The target is a lipocalin-like domain-containing protein from Pedobacter.

Target sequence: MAFVALLFIACNGISQNNITGTYVNHASSEFSVADDTLIVEHDKDHNYLIHRTTKFQVIDEAGKKGRPQHETEEWKAVFDEGSQSMTENRKGRIISFDLTKGILTLENSTYQRIN

Starting nanobody (VHH) binder, numbered sequentially along the chain: QVQLVESGGGLVQAGDSLRLSCAASGRTSDIDAFAWFRQAPGKEREFVAAIQRNDRTTYYADSVRGRFTISKDNAKNTVNLRMNSLKSEDTAIYYCAAADRALRYLPDRPDRYDYWGQGTQVTVSS

A model of the two together, with the target as the first chain:
Amino acid sequence: MAFVALLFIACNGISQNNITGTYVNHASSEFSVADDTLIVEHDKDHNYLIHRTTKFQVIDEAGKKGRPQHETEEWKAVFDEGSQSMTENRKGRIISFDLTKGILTLENSTYQRIN
Amino acid sequence: QVQLVESGGGLVQAGDSLRLSCAASGRTSDIDAFAWFRQAPGKEREFVAAIQRNDRTTYYADSVRGRFTISKDNAKNTVNLRMNSLKSEDTAIYYCAAADRALRYLPDRPDRYDYWGQGTQVTVSS
Repeated sequence: MAFVALLFIACNGISQNNITGTYVNHASSEFSVADDTLIVEHDKDHNYLIHRTTKFQVIDEAGKKGRPQHETEEWKAVFDEGSQSMTENRKGRIISFDLTKGILTLENSTYQRIN
Repeated sequence: QVQLVESGGGLVQAGDSLRLSCAASGRTSDIDAFAWFRQAPGKEREFVAAIQRNDRTTYYADSVRGRFTISKDNAKNTVNLRMNSLKSEDTAIYYCAAADRALRYLPDRPDRYDYWGQGTQVTVSS
């Protein structure tokens, strides 16, 4: 009587899409240059915190950059796994994620994941 | 919260002038900046002009500089765009936009604006 032992290799698939991280956008125009950073942090359940920091320099009429300045914002958002997007609570902004490309999209602006 | 309604669009001849108005209603005391954007068929939406409430700083795209003037009527909560020396290239839907924070950087970036109107058509025939 032969016992065949079947080894089941448990594939612990990561079923969660991990959208947390730091997403950056660098933009310039004739009016200013700006580095915009969104840090996406999980809170609980489907709730996320987004910490926005924008560092910028205003460009004067001679094309000279002014002193470095910054602004910060704090957002709360709810993530929907089916659409791979967040709805930001205060203004209903839609934030879309493409995890295969490491991209976050807010309006017409794309942010690249760096970690 | 805030609604924006554009008016004053229409059909004009090249070289003509036209005045667009944007009326803001709702919680307008929180609005710190207004802008005009435009979109021609088959093209991306582009920045035209912006004005900040507090210091009245104005911004103009190079394509309209010297021909267009943005101004704000403080009493009426309206923003106007006076368009002189119109060209066929100015044909577009013109959108009013508003922000409830001061525009300290990138006034030409659409995601800086919180409220948008539905647009008014401007057609410039040669």

All structures and binding effects described here are computed predictions, not measurements.

## Round 1: A33L/Q52L/R56G

For A33L/Q52L/R56G, the predicted result is weaker binding than the starting design, which remains the template. None of these CDR1 and CDR2 positions touches the target consistently, before or after. In CDR3, binder R112 gains a hydrogen bond to target T54 but approaches the like-charged R52, while binder R104 loses target F56, Q69 and E71. The cost therefore appears indirect.

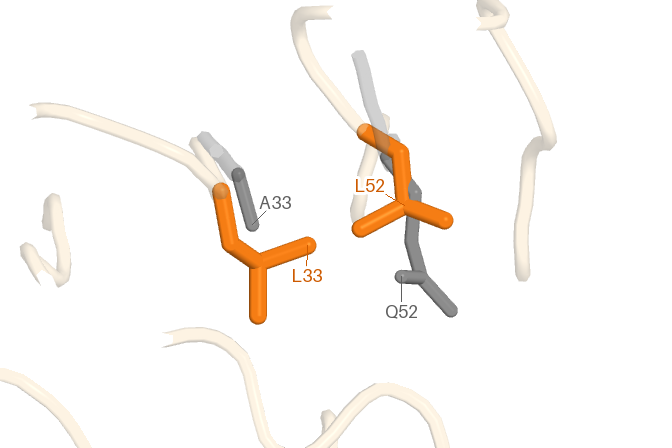
Binder substitutions A33L and Q52L, with old side chains gray and new ones orange; target residues, otherwise blue, are too distant to draw. In every panel, a dashed line is a polar contact in that particular model; the discussion ignores those that don't recur across predictions.

## Round 2: R104L/Y105R/R109F

With R104L/Y105R/R109F, the binder is predicted to bind far less strongly. In the template's CDR3, R104 forms a salt bridge with target E71, Y105 lies against target A34, T54 and F56, and R109 hydrogen-bonds to target N25, S109 and Y111. The variant cannot be placed reliably, plausibly because several anchors change at once.

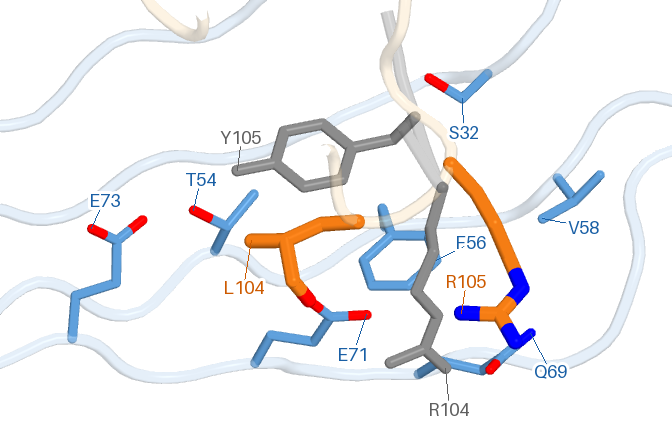
Binder Y105R and R104L near target T54, F56, Q69 and E71.

## Round 3: Y105F/L106I

For Y105F/L106I, binding is expected to fall sharply. Phenylalanine lacks the hydroxyl that can hydrogen-bond to target T54. Isoleucine branches closer to the backbone than binder L106, which contacts target A27, S28 and A34 and makes a backbone hydrogen bond to S32. No dependable pose emerges, so either conservative change could be responsible.

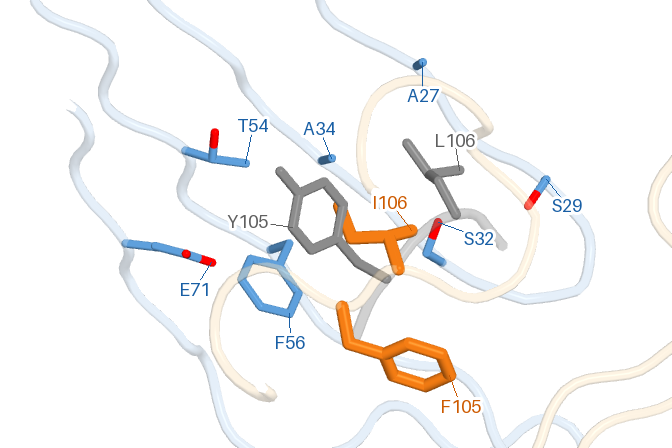
Binder L106I and Y105F near target A27, S32, A34, T54 and F56.

## Round 4: R104L/D111N

The predicted effect of R104L/D111N on binding is detrimental. Leucine cannot reproduce binder R104's salt bridge to target E71 or its hydrogen bond to Q69. Asparagine neutralizes CDR3 residue D111, which touches target E107 and hydrogen-bonds to S109. The pose is uncertain, but both R104L variants fare worse, consistent with a useful charge pair at E71.

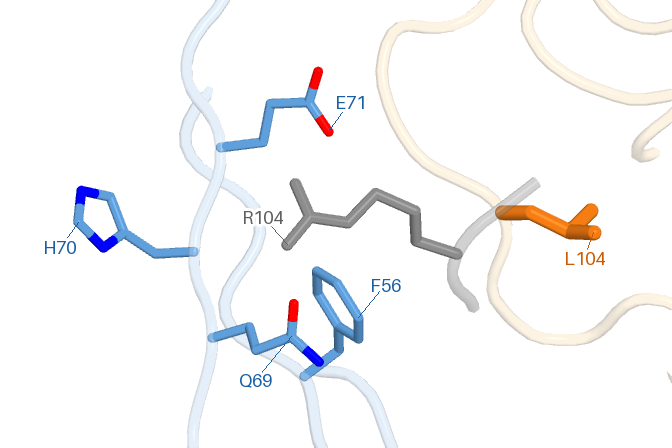
Binder R104L near target F56, Q69 and E71.

## Round 5: Y105H/D111R

In the Y105H/D111R variant, the binder's modelled hold on the target is much weaker. Histidine offers a smaller, more polar ring to target A34, T54 and F56, and arginine reverses the charge beside target E107 and S109. Without a credible pose, the two effects cannot be separated.

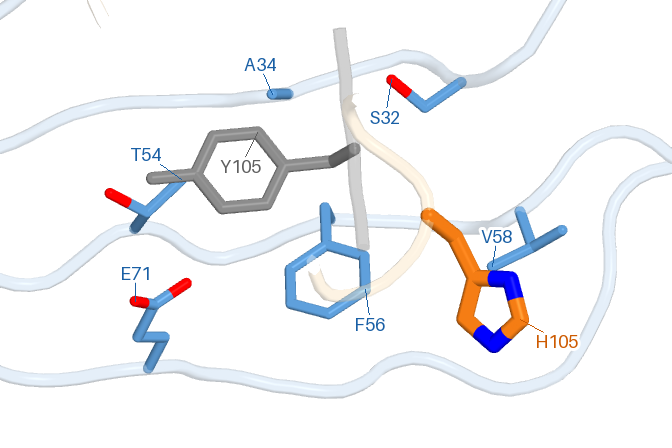
Binder Y105H near target A34, T54 and F56.

## Round 6: Y105G/P107F/R112F

For Y105G/P107F/R112F, the prediction is enhanced binding, and the variant becomes the template. Binder G105 gives up the tyrosine contacts and hydrogen-bonds to target S32 through its backbone. Binder L106 leaves target S28, S32 and A34 for T54 and F56, apparently filling the vacated space.

Binder F107 keeps the proline's contact with target F31. Binder F112 rests against target R52 and T54, whereas the arginine only grazed E71, and a ring plausibly suits the neighborhood of R52 better than another positive charge. The gain belongs to the three substitutions together.

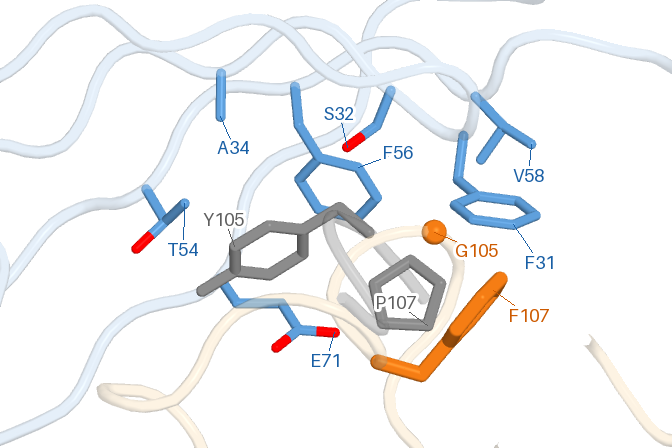
Binder Y105G and P107F near target F31, S32, T54 and F56.

## Round 7: L106M/F107N/D114Y

Carrying L106M/F107N/D114Y, the binder is expected to bind far less strongly. Methionine replaces the leucine against target T54 and F56, asparagine removes the ring against target F31, and tyrosine cannot form CDR3 residue D114's salt bridges to target K91 and R93. The pose is unresolved, and the loss of both packing and charge pairing is a likely cause.

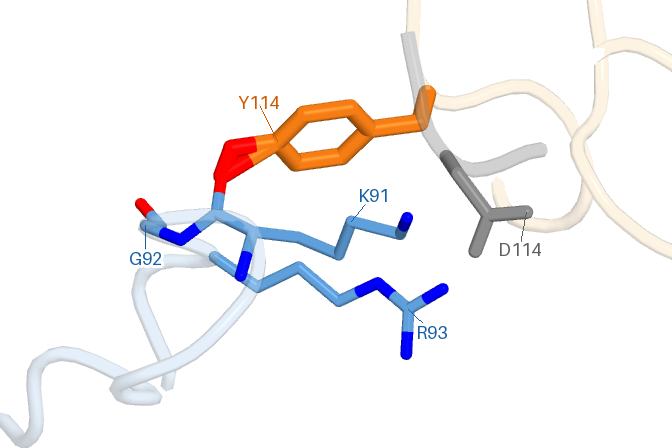
Binder D114Y near target K91 and R93.

## Round 8: D111N/F112H

For D111N/F112H, binding is expected to rise, and both substitutions enter the template. Since round 6, binder D111 has formed a salt bridge with target R52 while lying close to the like-charged D36. N111 gives up that bridge but hydrogen-bonds to D36, and keeps the hydrogen bond to target Y111 and the backbone bond to R52. A neutral amide may suit this mixed-charge site.

Binder H112 preserves the ring contacts with target R52 and T54. Binder Y115 also gains target K91, and framework W116 gains target E107. D111N was part of a poorer variant in round 4, so its value may depend on its neighbors.

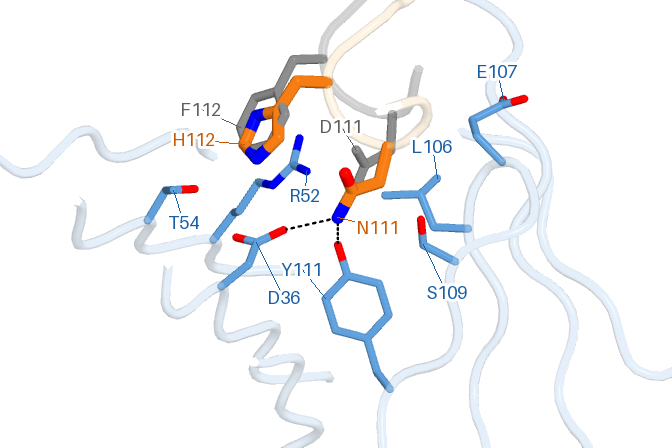
Binder D111N and F112H near target D36, R52, T54 and Y111.

## Round 9: D108K/Y115H

The computed effect of D108K/Y115H is strongly detrimental. In CDR3, D108 hydrogen-bonds to target S29 and touches F31, while Y115 lies against target K91. Lysine is longer and oppositely charged, and histidine offers less packing surface. The variant has no reliable pose to show which matters more.

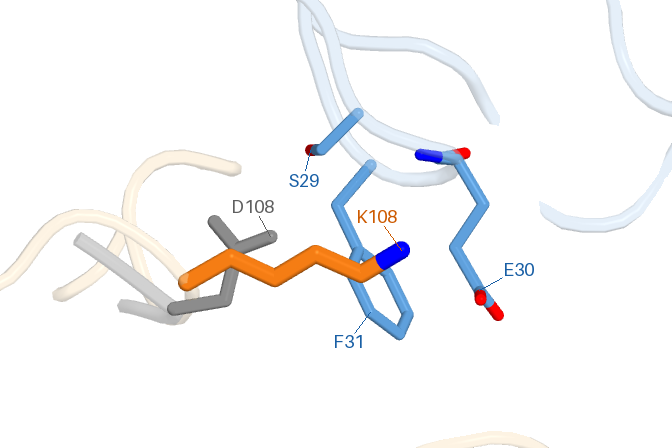
Binder D108K near target S29, E30 and F31, with the variant overlaid on the template's pose.

## Round 10: Y59L/L106D/H112L

In the Y59L/L106D/H112L variant, the predicted hold is much weaker. The substitutions remove the CDR2 ring that contacts target F31 and the CDR3 ring against target R52 and T54. They also put a carboxylate where leucine met target T54 and F56, near the acidic E71. Each is a plausible liability, although no trustworthy pose is available to confirm it.

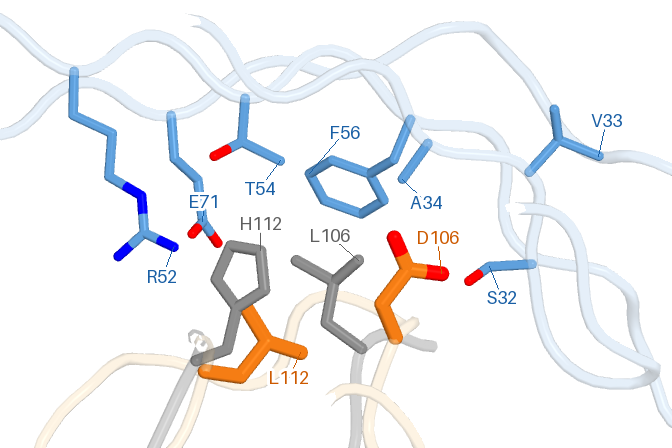
Binder L106D and H112L near target R52, T54, F56 and E71, with the variant overlaid on the template's pose.

## Round 11: R109F/N111D

For R109F/N111D, the prediction is greatly reduced binding. Binder R109 hydrogen-bonds to the backbone of target A27 and to S32 in the template. F109 covers target A27, S28, S29 and A34 but makes no hydrogen bonds. Binder D111 recovers the salt bridge to target R52, yet again sits near D36 and loses the bonds to D36 and Y111. Binder Y115 and W116 also lose their contacts. The added packing and salt bridge apparently do not offset these losses.

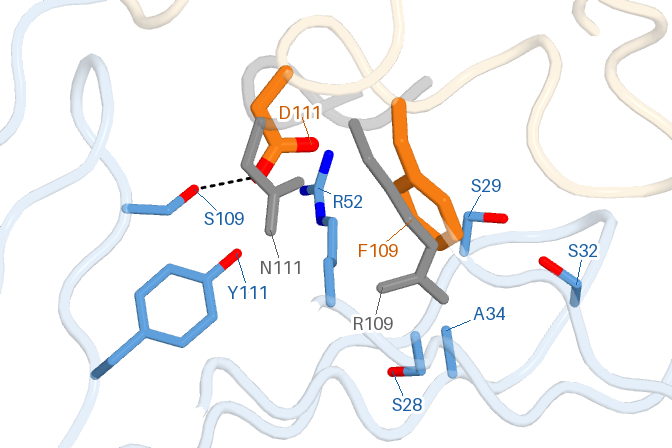
Binder N111D and R109F near target S28, S29, S32, R52 and Y111.

## Round 12: G105Y/H112R

With G105Y/H112R, which restores two starting residues, the binder is predicted to bind less strongly. Binder Y105 reclaims target A34, T54 and F56, but binder L106 loses T54 and F56, and R112 holds none of the histidine's contacts. The pose shifts, and a new salt bridge from binder R65 to target E61 does not make up the difference. Binder residues 105 and 106 seem to compete for one surface.

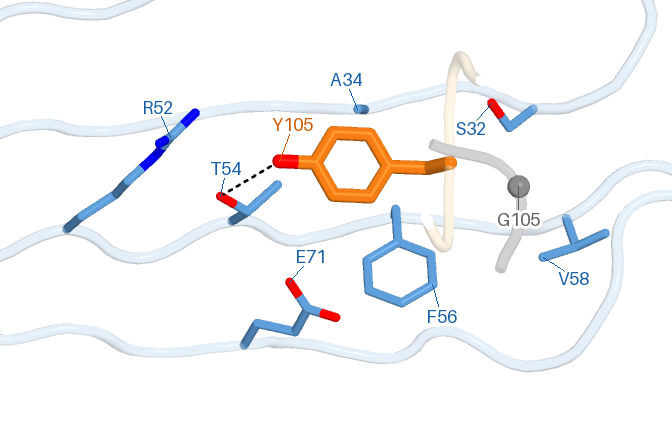
Binder G105Y near target A34, T54, F56 and E71.

## Round 13: L106R/R109Y

For L106R/R109Y, binding is expected to rise, and the pair joins the template. Binder R106 lies along target A34 and F56 and forms a salt bridge with E71, combining packing with a charge pair that leucine could not offer.

Binder Y109 covers the same target residues as F109 in round 11 but also hydrogen-bonds to the backbone and side chains of S29 and S32. This suggests that the serine-rich patch prefers a ring with a hydroxyl, though neither substitution is isolated. The gain comes despite binder F47 losing target F31 and binder N111 losing its bond to target D36.

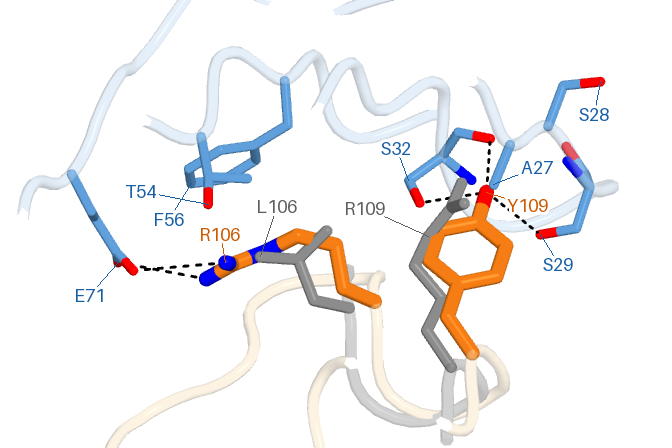
Binder R109Y and L106R near target S29, S32, F56 and E71.

## Round 14: A33E/D108A

The predicted effect of A33E/D108A is roughly neutral, and the template is retained. Binder position 33 still has no persistent target contact. Binder A108 loses the hydrogen bond to target S29 and only brushes S29 and F31, while framework F47 regains F31. The aspartate's hydrogen bond appears dispensable in this setting.

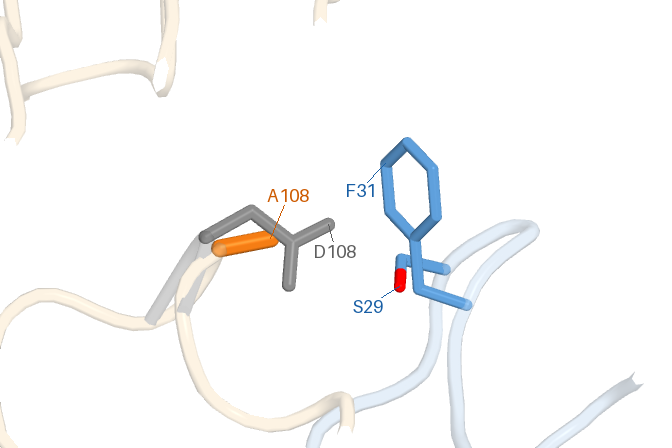
Binder D108A near target S29 and F31.

## Round 15: P110Q/N111Y

In the P110Q/N111Y variant, the modelled hold is far weaker. CDR3 residue P110 only skims target S109, but may restrain the loop. Binder N111 sits against target L106 and S109 and hydrogen-bonds to target R52, S109 and Y111, where a tyrosine may be too bulky. Both explanations are tentative because the pose is undetermined.

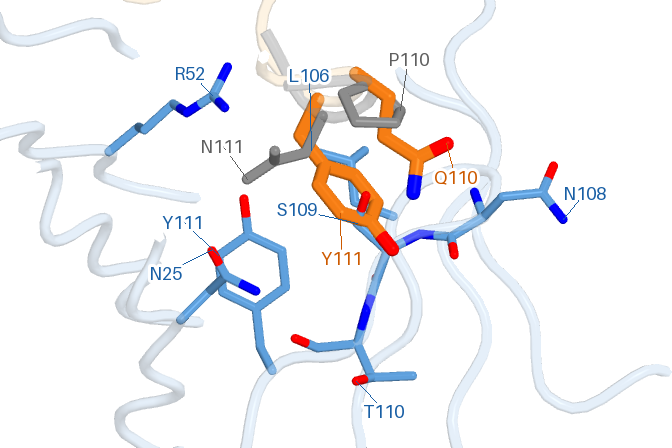
Binder N111Y and P110Q near target R52, L106, S109 and Y111, with the variant overlaid on the template's pose.

## Round 16: G105L/R106K

For G105L/R106K, the prediction is sharply reduced binding. Leucine adds bulk where the binder's backbone bonds to target S32. Lysine keeps the charge for target E71 but lacks arginine's reach and flat end group for lying against F56. No convincing pose results, though crowding would agree with round 12.

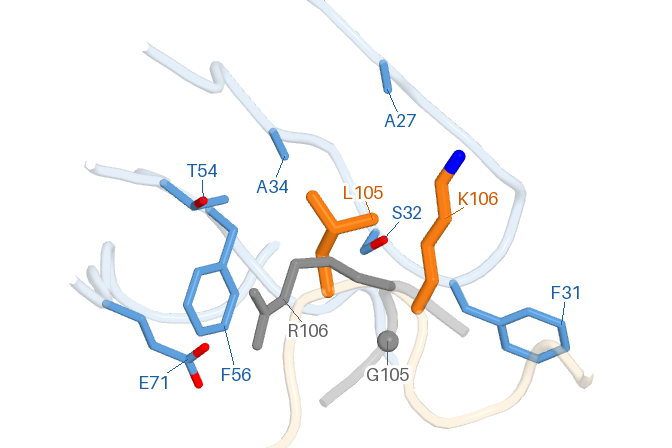
Binder R106K and G105L near target S32, A34, F56 and E71.

## Round 17: D100Y/D108Y

With D100Y/D108Y, the binder is expected to bind far less strongly. The first substitution removes a CDR3 salt bridge to target K91, and the second puts a large ring beside target S29 and F31. The variant cannot be positioned with confidence. Since alanine is tolerated at binder position 108, added bulk or the lost salt bridge is a likelier cause than the missing S29 bond.

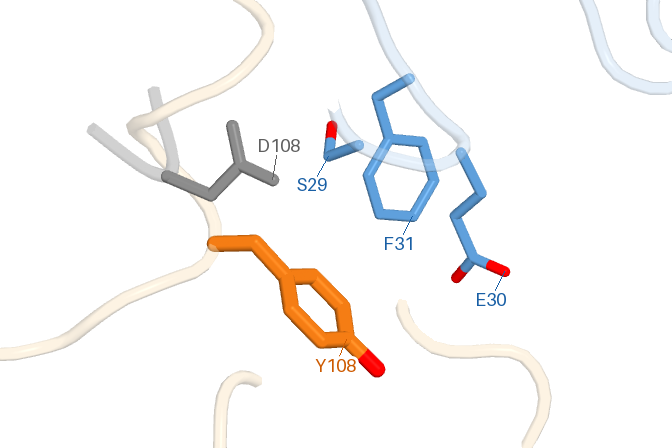
Binder D108Y near target S29, E30 and F31.

## Final design

The best design is the round 13 template, carrying Y105G/L106R/P107F/R109Y/D111N/R112H relative to the start. It is predicted to bind far better than the starting design, with a confidently modelled interface.

Final sequence: QVQLVESGGGLVQAGDSLRLSCAASGRTSDIDAFAWFRQAPGKEREFVAAIQRNDRTTYYADSVRGRFTISKDNAKNTVNLRMNSLKSEDTAIYYCAAADRALRGRFDYPNHYDYWGQGTQVTVSS

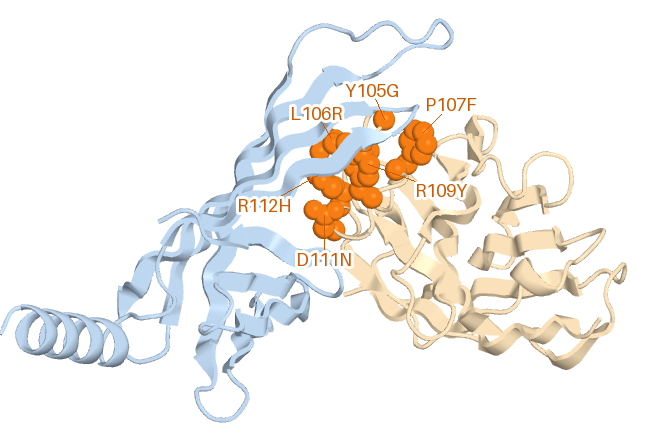
The final complex, with the target pale blue, the binder pale orange and side chains that differ from the start as orange spheres.

## What the predictions favor

CDR3 carries most of the interface, and because substitutions were made in groups, the preferences at single positions are inferences. The predictions favor arginines at binder positions 104 and 106, where they lie against target F56 and pair with E71, and glycine between them to leave room. Target F31 is met by binder Y59 and F107, and the target's A27–A34 stretch suits a tyrosine at binder 109 that can both pack and hydrogen-bond.

Near target R52, T54 and Y111, the favored residues are a small neutral amide at binder 111 and a ring, preferably histidine alongside that amide, at 112. Binder D100 and D114 supply negative charge for target K91 and R93, with binder Y115 and W116 adding packing at target K91 and E107.

The predictions disfavor removing these charge pairs, adding bulk at binder 105 once the loop has rearranged, placing large side chains at 108 or 111, and introducing like charges near target D36, R52 or E71.